Designing a minibinder for a GntR family transcriptional regulator

The target, a GntR family regulator from Alphaproteobacteria: MNRIAVAREMGSPLHHQIYLVLADGISTGRYAVGEALPTEEQLTRMFSVSRITVRRAMASLQDAGLIERGAGRRTVVKPQIGQAMRMPMSSVIENIVAYGTETVAKVLEFGYVEARGFAREKLWQGDRPVQRAVRVRSQNGVPVMHLVSYVPEALGRTFTADELNRIPLYKLLARAGVKIAGAQQLVSASLAEPLVASRLGVKVGAALIDLRSLMLDRDGRAVEYVEMLAVPEHLKLRYDMQPEQFQSSSSSGPRASRAPHERAGRARSGRK

The starting binder, 71 residues long: PDSPSEVNEELEKLIDELAEKLAKKGNDDFIMTQLRYLLQILNREVAEGKIKSRKEAREIVKEIEKKILGN

The predicted pose of the binder on its target:
């Protein structure tokens, strides 16, 4: 069992740091809804802290509605509520304009992992691993965004970490014969957990813009899932509410006709 | 007048060209997400009859490019 580091010099109590790490795991789906969290004893060993400290962190998670007691006194992850938002064209243009400053990426982690949480759900690869890469983008030496990207194994093995350091991911995917034709984005907020805070040069618990994007090919198949945490001073999101935003144009859900075991078949209309 | 399919193909080409210009400025996953969403919006406008020709597609994307890259 790997130990998880906490920092006493981050200006945040240890129980809050543990709360943030566990909340991040819940938010990214590393701890799945309905599954048990590690026990208090396991958490004590993982974080090298007192049992009292762990209990305080767990109490905070429960107060925040992230966990509850399940059967047999096990602590389980509660369902999370999020809401997708459609952006009008003017907002998309303004977001590009506001972000349009040059940035430099550095790959910090690169490897193949068992897909968990939303990466498993969104990319669905059965039991096959996914490529997971962590990048930090900086502007003029200042970190501005922390990115965790997930790519199906077959696509990921067409390029290296060194190439990802030099070439944008969308170009590497295009080189592998995949053209990103669409995207879905969920916008929310998160608090910086200790590792992310260190990588971004912000305080533990600092507010971050949380952008989760799913990139789709022309057949609607997911080819990349990315979790982006942006420093708010460097990324603004603008929404201009228009009359058509208040009318349902159609609530067709293109989602979810895909079963978790589905392999290639999104493009197949089995018809209905 | 062009078919919706021909207009959508031209729009995709034009947005891809814009992506290449932005790549020279440090383009990343966020920008690509925005550009793909922009293309989805434009495709909807073609379906709604608001963009009817490849010429109109070029004019619209030129204005968008000017806003993004100009001034």
């Amino acid at each position: 069992m790997n130990r998880i580091a906490v920092a006493r010099e981050m200006g945040s109590p240890l129980h809050h740091q543990i709360y943030l790490v566990l909340a991040d795991g819940i938010s990214t789906g590393r701890y799945a809804v309905g599954e048990a969290l590690p026990t208090e004893e396991q958490l004590t060993r993982m974080f090298s802290v007192s049992r009292i400290t762990v209990r305080r962190a767990m109490a905070s998670l429960q107060d925040a509605g992230l966990i509850e007691r399940g059967a047999g006194r096990r602590t389980v992850v509660k369902p999370q509520i999020g809401q997708a938002m459609r952006m009008p064209m003017s907002s998309v243009i303004e977001n590009i304009v506001a972000y349009g400053t040059e940035t430099v990426a550095k790959v910090l982690e690169f490897g193949y992992v068992e897909a968990r949480g939303f990466a498993r759900e969104k990319l669905w690869q059965g039991d096959r691993p996914v490529q997971r890469a962590v990048r930090v983008r900086s502007q003029n030496g200042v970190p501005v965004m922390h990115l965790v990207s997930y790519v199906p194994e077959a696509l990921g093995r067409t390029f290296t970490a060194d190439e990802l350091n030099r070439i944008p991911l969308y170009k590497l995917l295009a080189r592998a014969g995949v053209k990103i034709a669409g995207a879905q984005q969920l916008v929310s907020a998160s608090l910086a957990e200790p590792l992310v805070a260190s990588r971004l040069g912000v305080k533990v618990g600092a507010a971050l813009i949380d952008l989760r994007s799913l990139m789709l090919d022309r057949d609607g198949r997911a080819v990349e899932y990315v979790e982006m945490l942006a420093v708010p001073e460097h990324l603004k999101l603008r929404y201009d509410m228009q009359p058509e935003q208040f009318q349902s144009s159609s609530s067709s859900g293109p989602r979810a006709s895909r079963a978790p075991h589905e392999r290639a078949g999104r493009a197949r209309s089995g018809r209905k | 007048p062009d078919s919706p399919s021909e207009v959508n193909e031209e729009l995709e080409k034009l947005i891809d060209e814009l992506a290449e210009k932005l790549a020279k400025k440090g383009n990343d996953d966020f920008i690509m997400t925005q550009l793909r969403y922009l293309l989805q919006i434009l495709n909807r406008e073609v379906a709604e009859g608001k963009i009817k020709s490849r010429k109109e597609a070029r004019e619209i994307v030129k204005e968008i490019e000017k806003k993004i890259l100009g001034n």

The site combines a greasy helical stretch of the target (Met89, Ile93, Ile96), strands bearing Arg135 and Arg137, and a segment from Pro168 to Ala183. The binder meets it mainly through its second helix. Every structure and effect described here is a model's prediction, plausible but untested. Each candidate is built on the baseline, the best design so far.

Binder Asp29 forms a salt bridge with target Arg135 and touches Leu147, close to the like-charged Glu224. If aspartate 29 to phenylalanine goes in, is the predicted complex more or less stable? Far less stable. The model finds no reliable binding arrangement, perhaps because the ring adds bulk and cannot pair with the arginine.

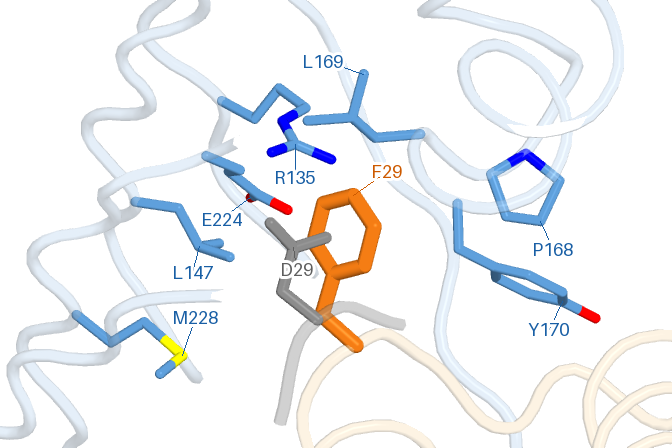
Aspartate 29 to phenylalanine near target Arg135, Leu147 and Glu224, with the old side chain gray, the new one orange and target residues blue. Throughout, dashed lines are the polar contacts of just the one model drawn; a bond that most other predictions lack is treated as absent in the text.

Binder Arg44 sits near target Arg86, another positive charge, and binder Ile68 rests on target Ile96. Would combining aspartate 29 to isoleucine, arginine 44 to tryptophan and isoleucine 68 to tyrosine give better or worse predicted binding? Much worse, with no trustworthy placement. Losing the Asp29 salt bridge again may be enough, though the mutations cannot be separated here.

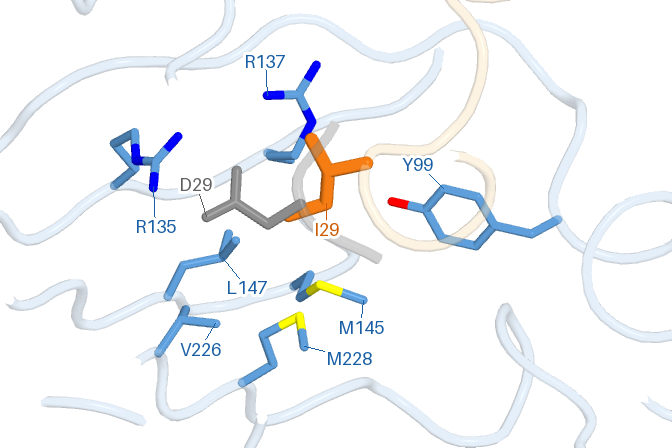
Aspartate 29 to isoleucine near target Arg135, Arg137 and Leu147.

Binder Glu20 pairs with target Lys171, and binder Leu38 lies against target Met89. Should glutamate 20 to glutamine and leucine 38 to asparagine go into affinity maturation? No; they are predicted to undermine binding severely, and the docking becomes uncertain. Removing a charge pair and putting a polar amide on a greasy patch could both contribute.

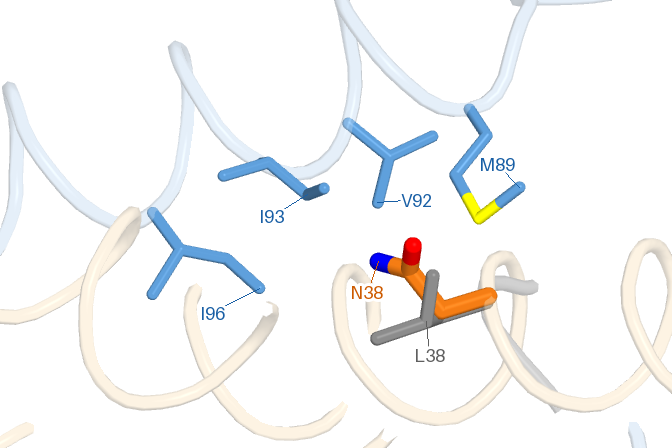
Leucine 38 to asparagine near target Met89, Val92 and Ile96.

Binder Asp16 pairs with target Lys179, binder Asn27 grazes target Arg137, Pro168 and Tyr170, and binder Arg36 runs along target residues 180 to 183, hydrogen-bonding to the Ile180 backbone. Is a candidate with aspartate 16 to asparagine, asparagine 27 to tyrosine and arginine 36 to serine a predicted improvement? Yes, and it becomes the baseline. Asn16 hydrogen-bonds to target Tyr170 and the Ile180 backbone, Tyr27 leans on Tyr170, and Ser36 fits against Gly182, Ala183 and Met215. A larger loop residue and a smaller helix residue may suit the surface better, but the credit is shared.

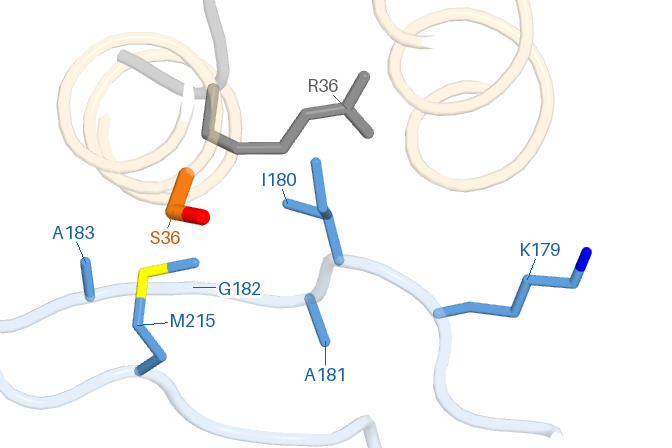
Arginine 36 to serine near target Gly182, Ala183 and Met215.

Besides making those hydrogen bonds, binder Asn16 touches target Lys179. Does asparagine 16 to alanine tighten the modelled grip? Seemingly not; it stays similar, and Asn16 is kept. Alanine only brushes target Tyr170, so the asparagine's bonds appear dispensable, perhaps because water serves those groups equally well.

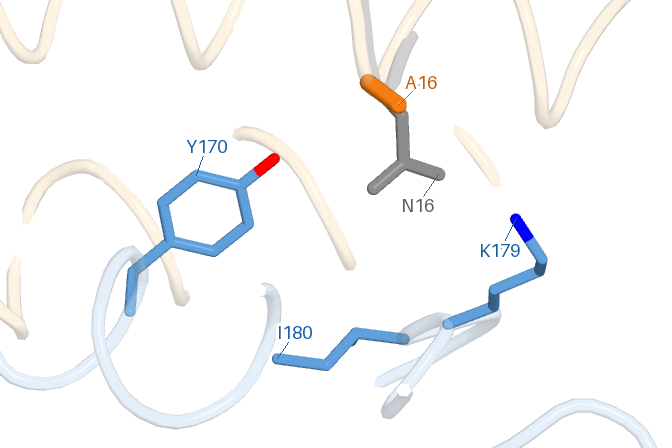
Asparagine 16 to alanine near target Tyr170, Lys179 and Ile180.

Binder Gly26 skims target residues 101 to 103, while binder Ile41 and Ile68 touch target Met89 and Ile96, respectively. Should we expect glycine 26 to valine, isoleucine 41 to valine and isoleucine 68 to alanine to leave binding intact or change it? The prediction changes greatly for the worse, with no convincing complex. Valine may restrict a loop that needs glycine's flexibility, while the other mutations trim nonpolar contacts.

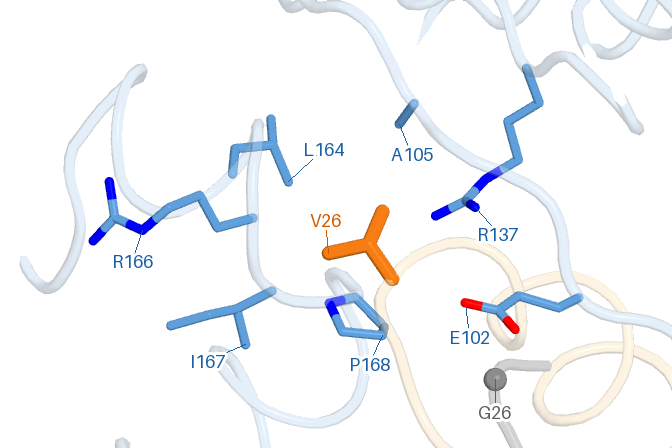
Glycine 26 to valine near target Glu102, Arg137 and Pro168.

Binder Leu22 just reaches target Ile96, binder Leu38 touches target Met89, and binder Gln40 hydrogen-bonds to the target's Ala183 backbone. With leucine 22 to alanine, leucine 38 to phenylalanine and glutamine 40 to arginine, is the computed complex more or less stable? Much less stable, with no dependable fit. The larger side chains may crowd the interface, and losing Leu22 could loosen the binder's own fold.

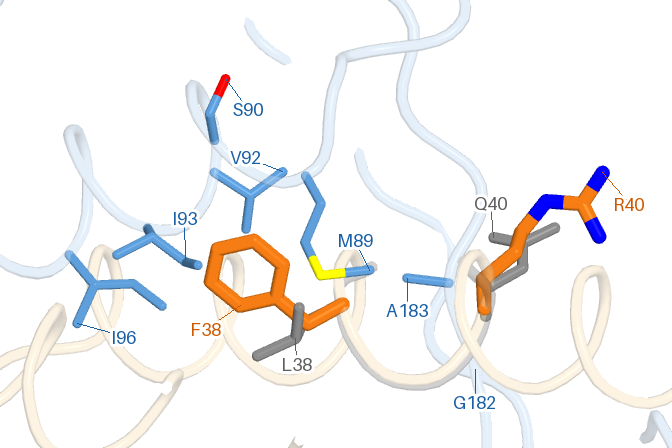
Glutamine 40 to arginine and leucine 38 to phenylalanine near target Met89, Gly182 and Ala183.

Binder Leu35 and Leu42 contact target Ile96 and Met89, respectively, while binder Lys50 has no lasting partner. Would leucine 35 to methionine, leucine 42 to tryptophan and lysine 50 to tyrosine make predicted binding better or worse? Worse. Met35 hardly reaches target Ile96, Trp42 still meets Met89, and Tyr50 only grazes Arg258. Weaker packing at position 35 is one possible cause.

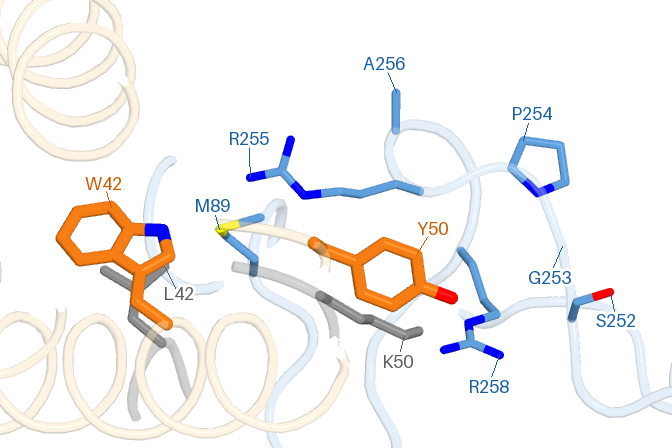
Lysine 50 to tyrosine and leucine 42 to tryptophan near target Met89 and Arg258.

In the baseline, binder Glu12 forms a salt bridge with target Arg218. Should glutamate 12 to asparagine go into affinity maturation? It is optional; predicted binding is about the same, and the baseline stays. Asn12 hydrogen-bonds to the target's Ile180 backbone, which may offset the lost charge pair.

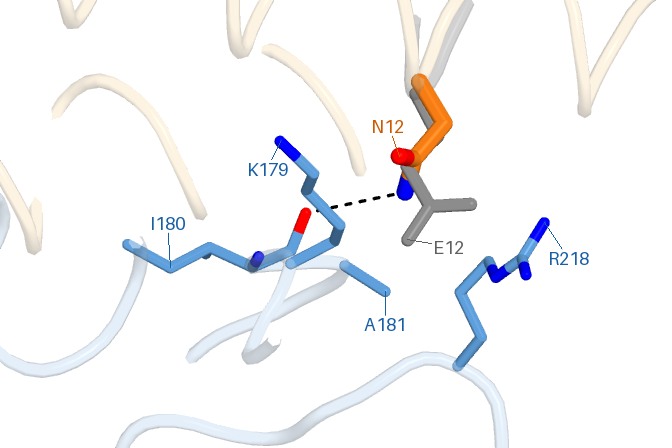
Glutamate 12 to asparagine near target Ile180 and Arg218.

Binder Glu12 thus still pairs with target Arg218, and binder Leu35 still rests on target Ile96. Is glutamate 12 to leucine with leucine 35 to phenylalanine predicted to improve on the baseline? Yes, and both are carried forward. Leu12 nestles against target Lys179, Ala181 and Arg218, while Phe35 keeps the Ile96 contact. Lysine and arginine have long hydrocarbon stems that can suit leucine, and the ring may cover Ile96 more fully, but either mutation could explain the gain.

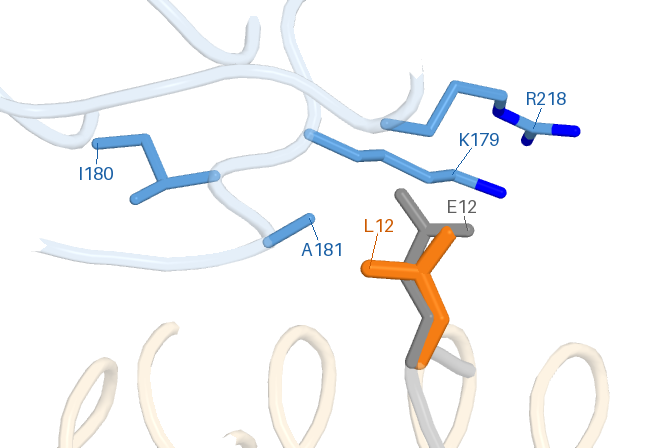
Glutamate 12 to leucine near target Lys179, Ala181 and Arg218.

Binder Ile31 touches target Ile96, Tyr99 and Gly100, binder Ile41 touches target Met89, and binder Arg44 remains near target Arg86. Do isoleucine 31 to alanine, isoleucine 41 to serine and arginine 44 to tryptophan tighten the modelled hold? Seemingly not; it loosens greatly. Ser41 gains a hydrogen bond to the target's Met87 backbone and Trp44 meets target Gly29 and Arg86, but Ala31 has no consistent contact. Lost nonpolar bulk probably outweighs the additions.

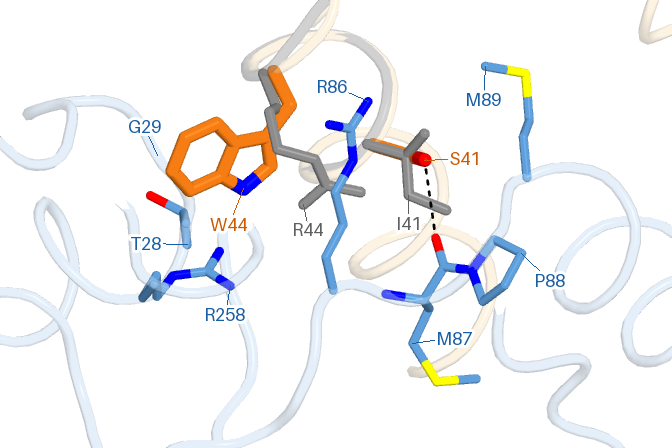
Arginine 44 to tryptophan and isoleucine 41 to serine near target Arg86, Met87 and Met89.

Binder Lys25, in a loop, lightly brushes target Thr101 and Glu102. Should we expect lysine 25 to serine to leave binding intact or change it? Predicted binding changes for the better, making this the baseline. Ser25 sits against target Pro168, and binder Tyr27 gains a hydrogen bond to target Gln139, although binder Gly26 loses one to target Arg137. The shorter side chain may let the loop settle more snugly.

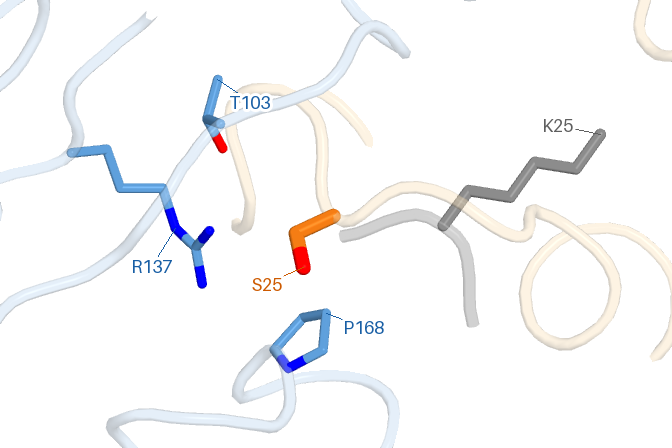
Lysine 25 to serine near target Thr103, Arg137 and Pro168.

Binder Ile68, on the third helix, lies against target Ile96. If isoleucine 68 to tyrosine goes in alone, is the predicted complex more or less stable? Far less stable; the model cannot place the binder with confidence. The long, polar-tipped ring may not fit here, and could also have hurt the earlier candidate that carried it.

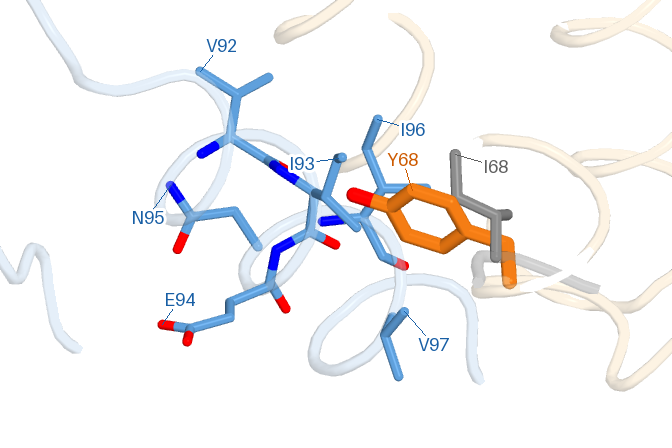
Isoleucine 68 to tyrosine near target Ile93, Ile96 and Val97.

One turn away, binder Ile64 contacts target Ile93. Would isoleucine 64 to tyrosine give better or worse predicted binding? Much worse, again without a credible docking. This greasy contact probably also favors a compact side chain.

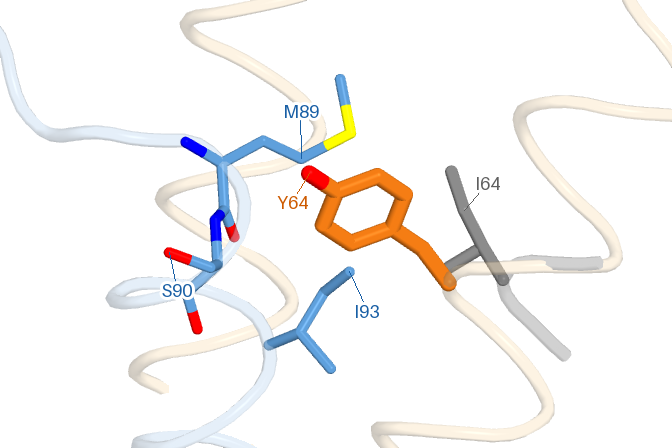
Isoleucine 64 to tyrosine near target Met89, Ser90 and Ile93.

The best design overall is the Ser25 candidate, which also carries Leu12, Asn16, Tyr27, Phe35 and Ser36. It is predicted to bind far better than the start, with a confidently modelled interface.

Its sequence: PDSPSEVNEELLKLINELAEKLAKSGYDDFIMTQFSYLLQILNREVAEGKIKSRKEAREIVKEIEKKILGN

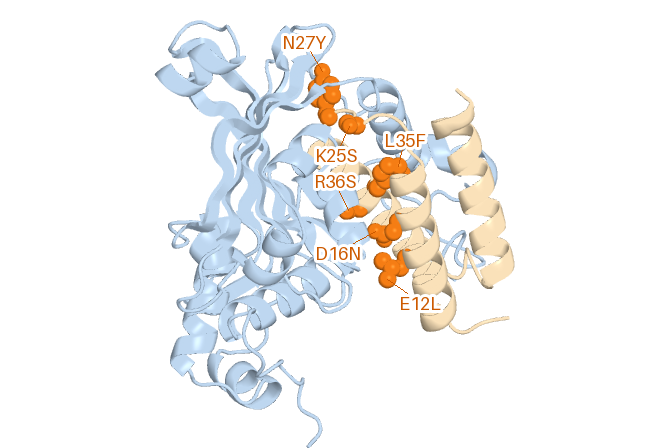
The final complex, with the target pale blue, the binder pale orange and the mutated side chains as orange spheres.

The predictions favor a binder that covers the target's Met89 to Tyr99 stretch with nonpolar side chains: Phe30, Ile31, Phe35, Tyr37, Leu38, Ile41 and Leu42, backed by Ile64 and Ile68. They also favor acidic binder residues facing target Arg135 and Arg137, supplied by Asp29 and Asp28. In the binder's loop, the preferred combination is a small residue at 25, glycine at 26 and tyrosine at 27, which in the final design lies against target Tyr99, Val144, Met145 and Leu235.

Binder positions 12 and 16 look more tolerant, and the support for Leu12, Tyr27, Phe35 and Ser36 comes only from combined mutations. The predictions argue most directly against phenylalanine at 29 and tyrosine at 64 or 68. More tentatively, they discourage shrinking the nonpolar contacts, making them polar, or replacing Gly26.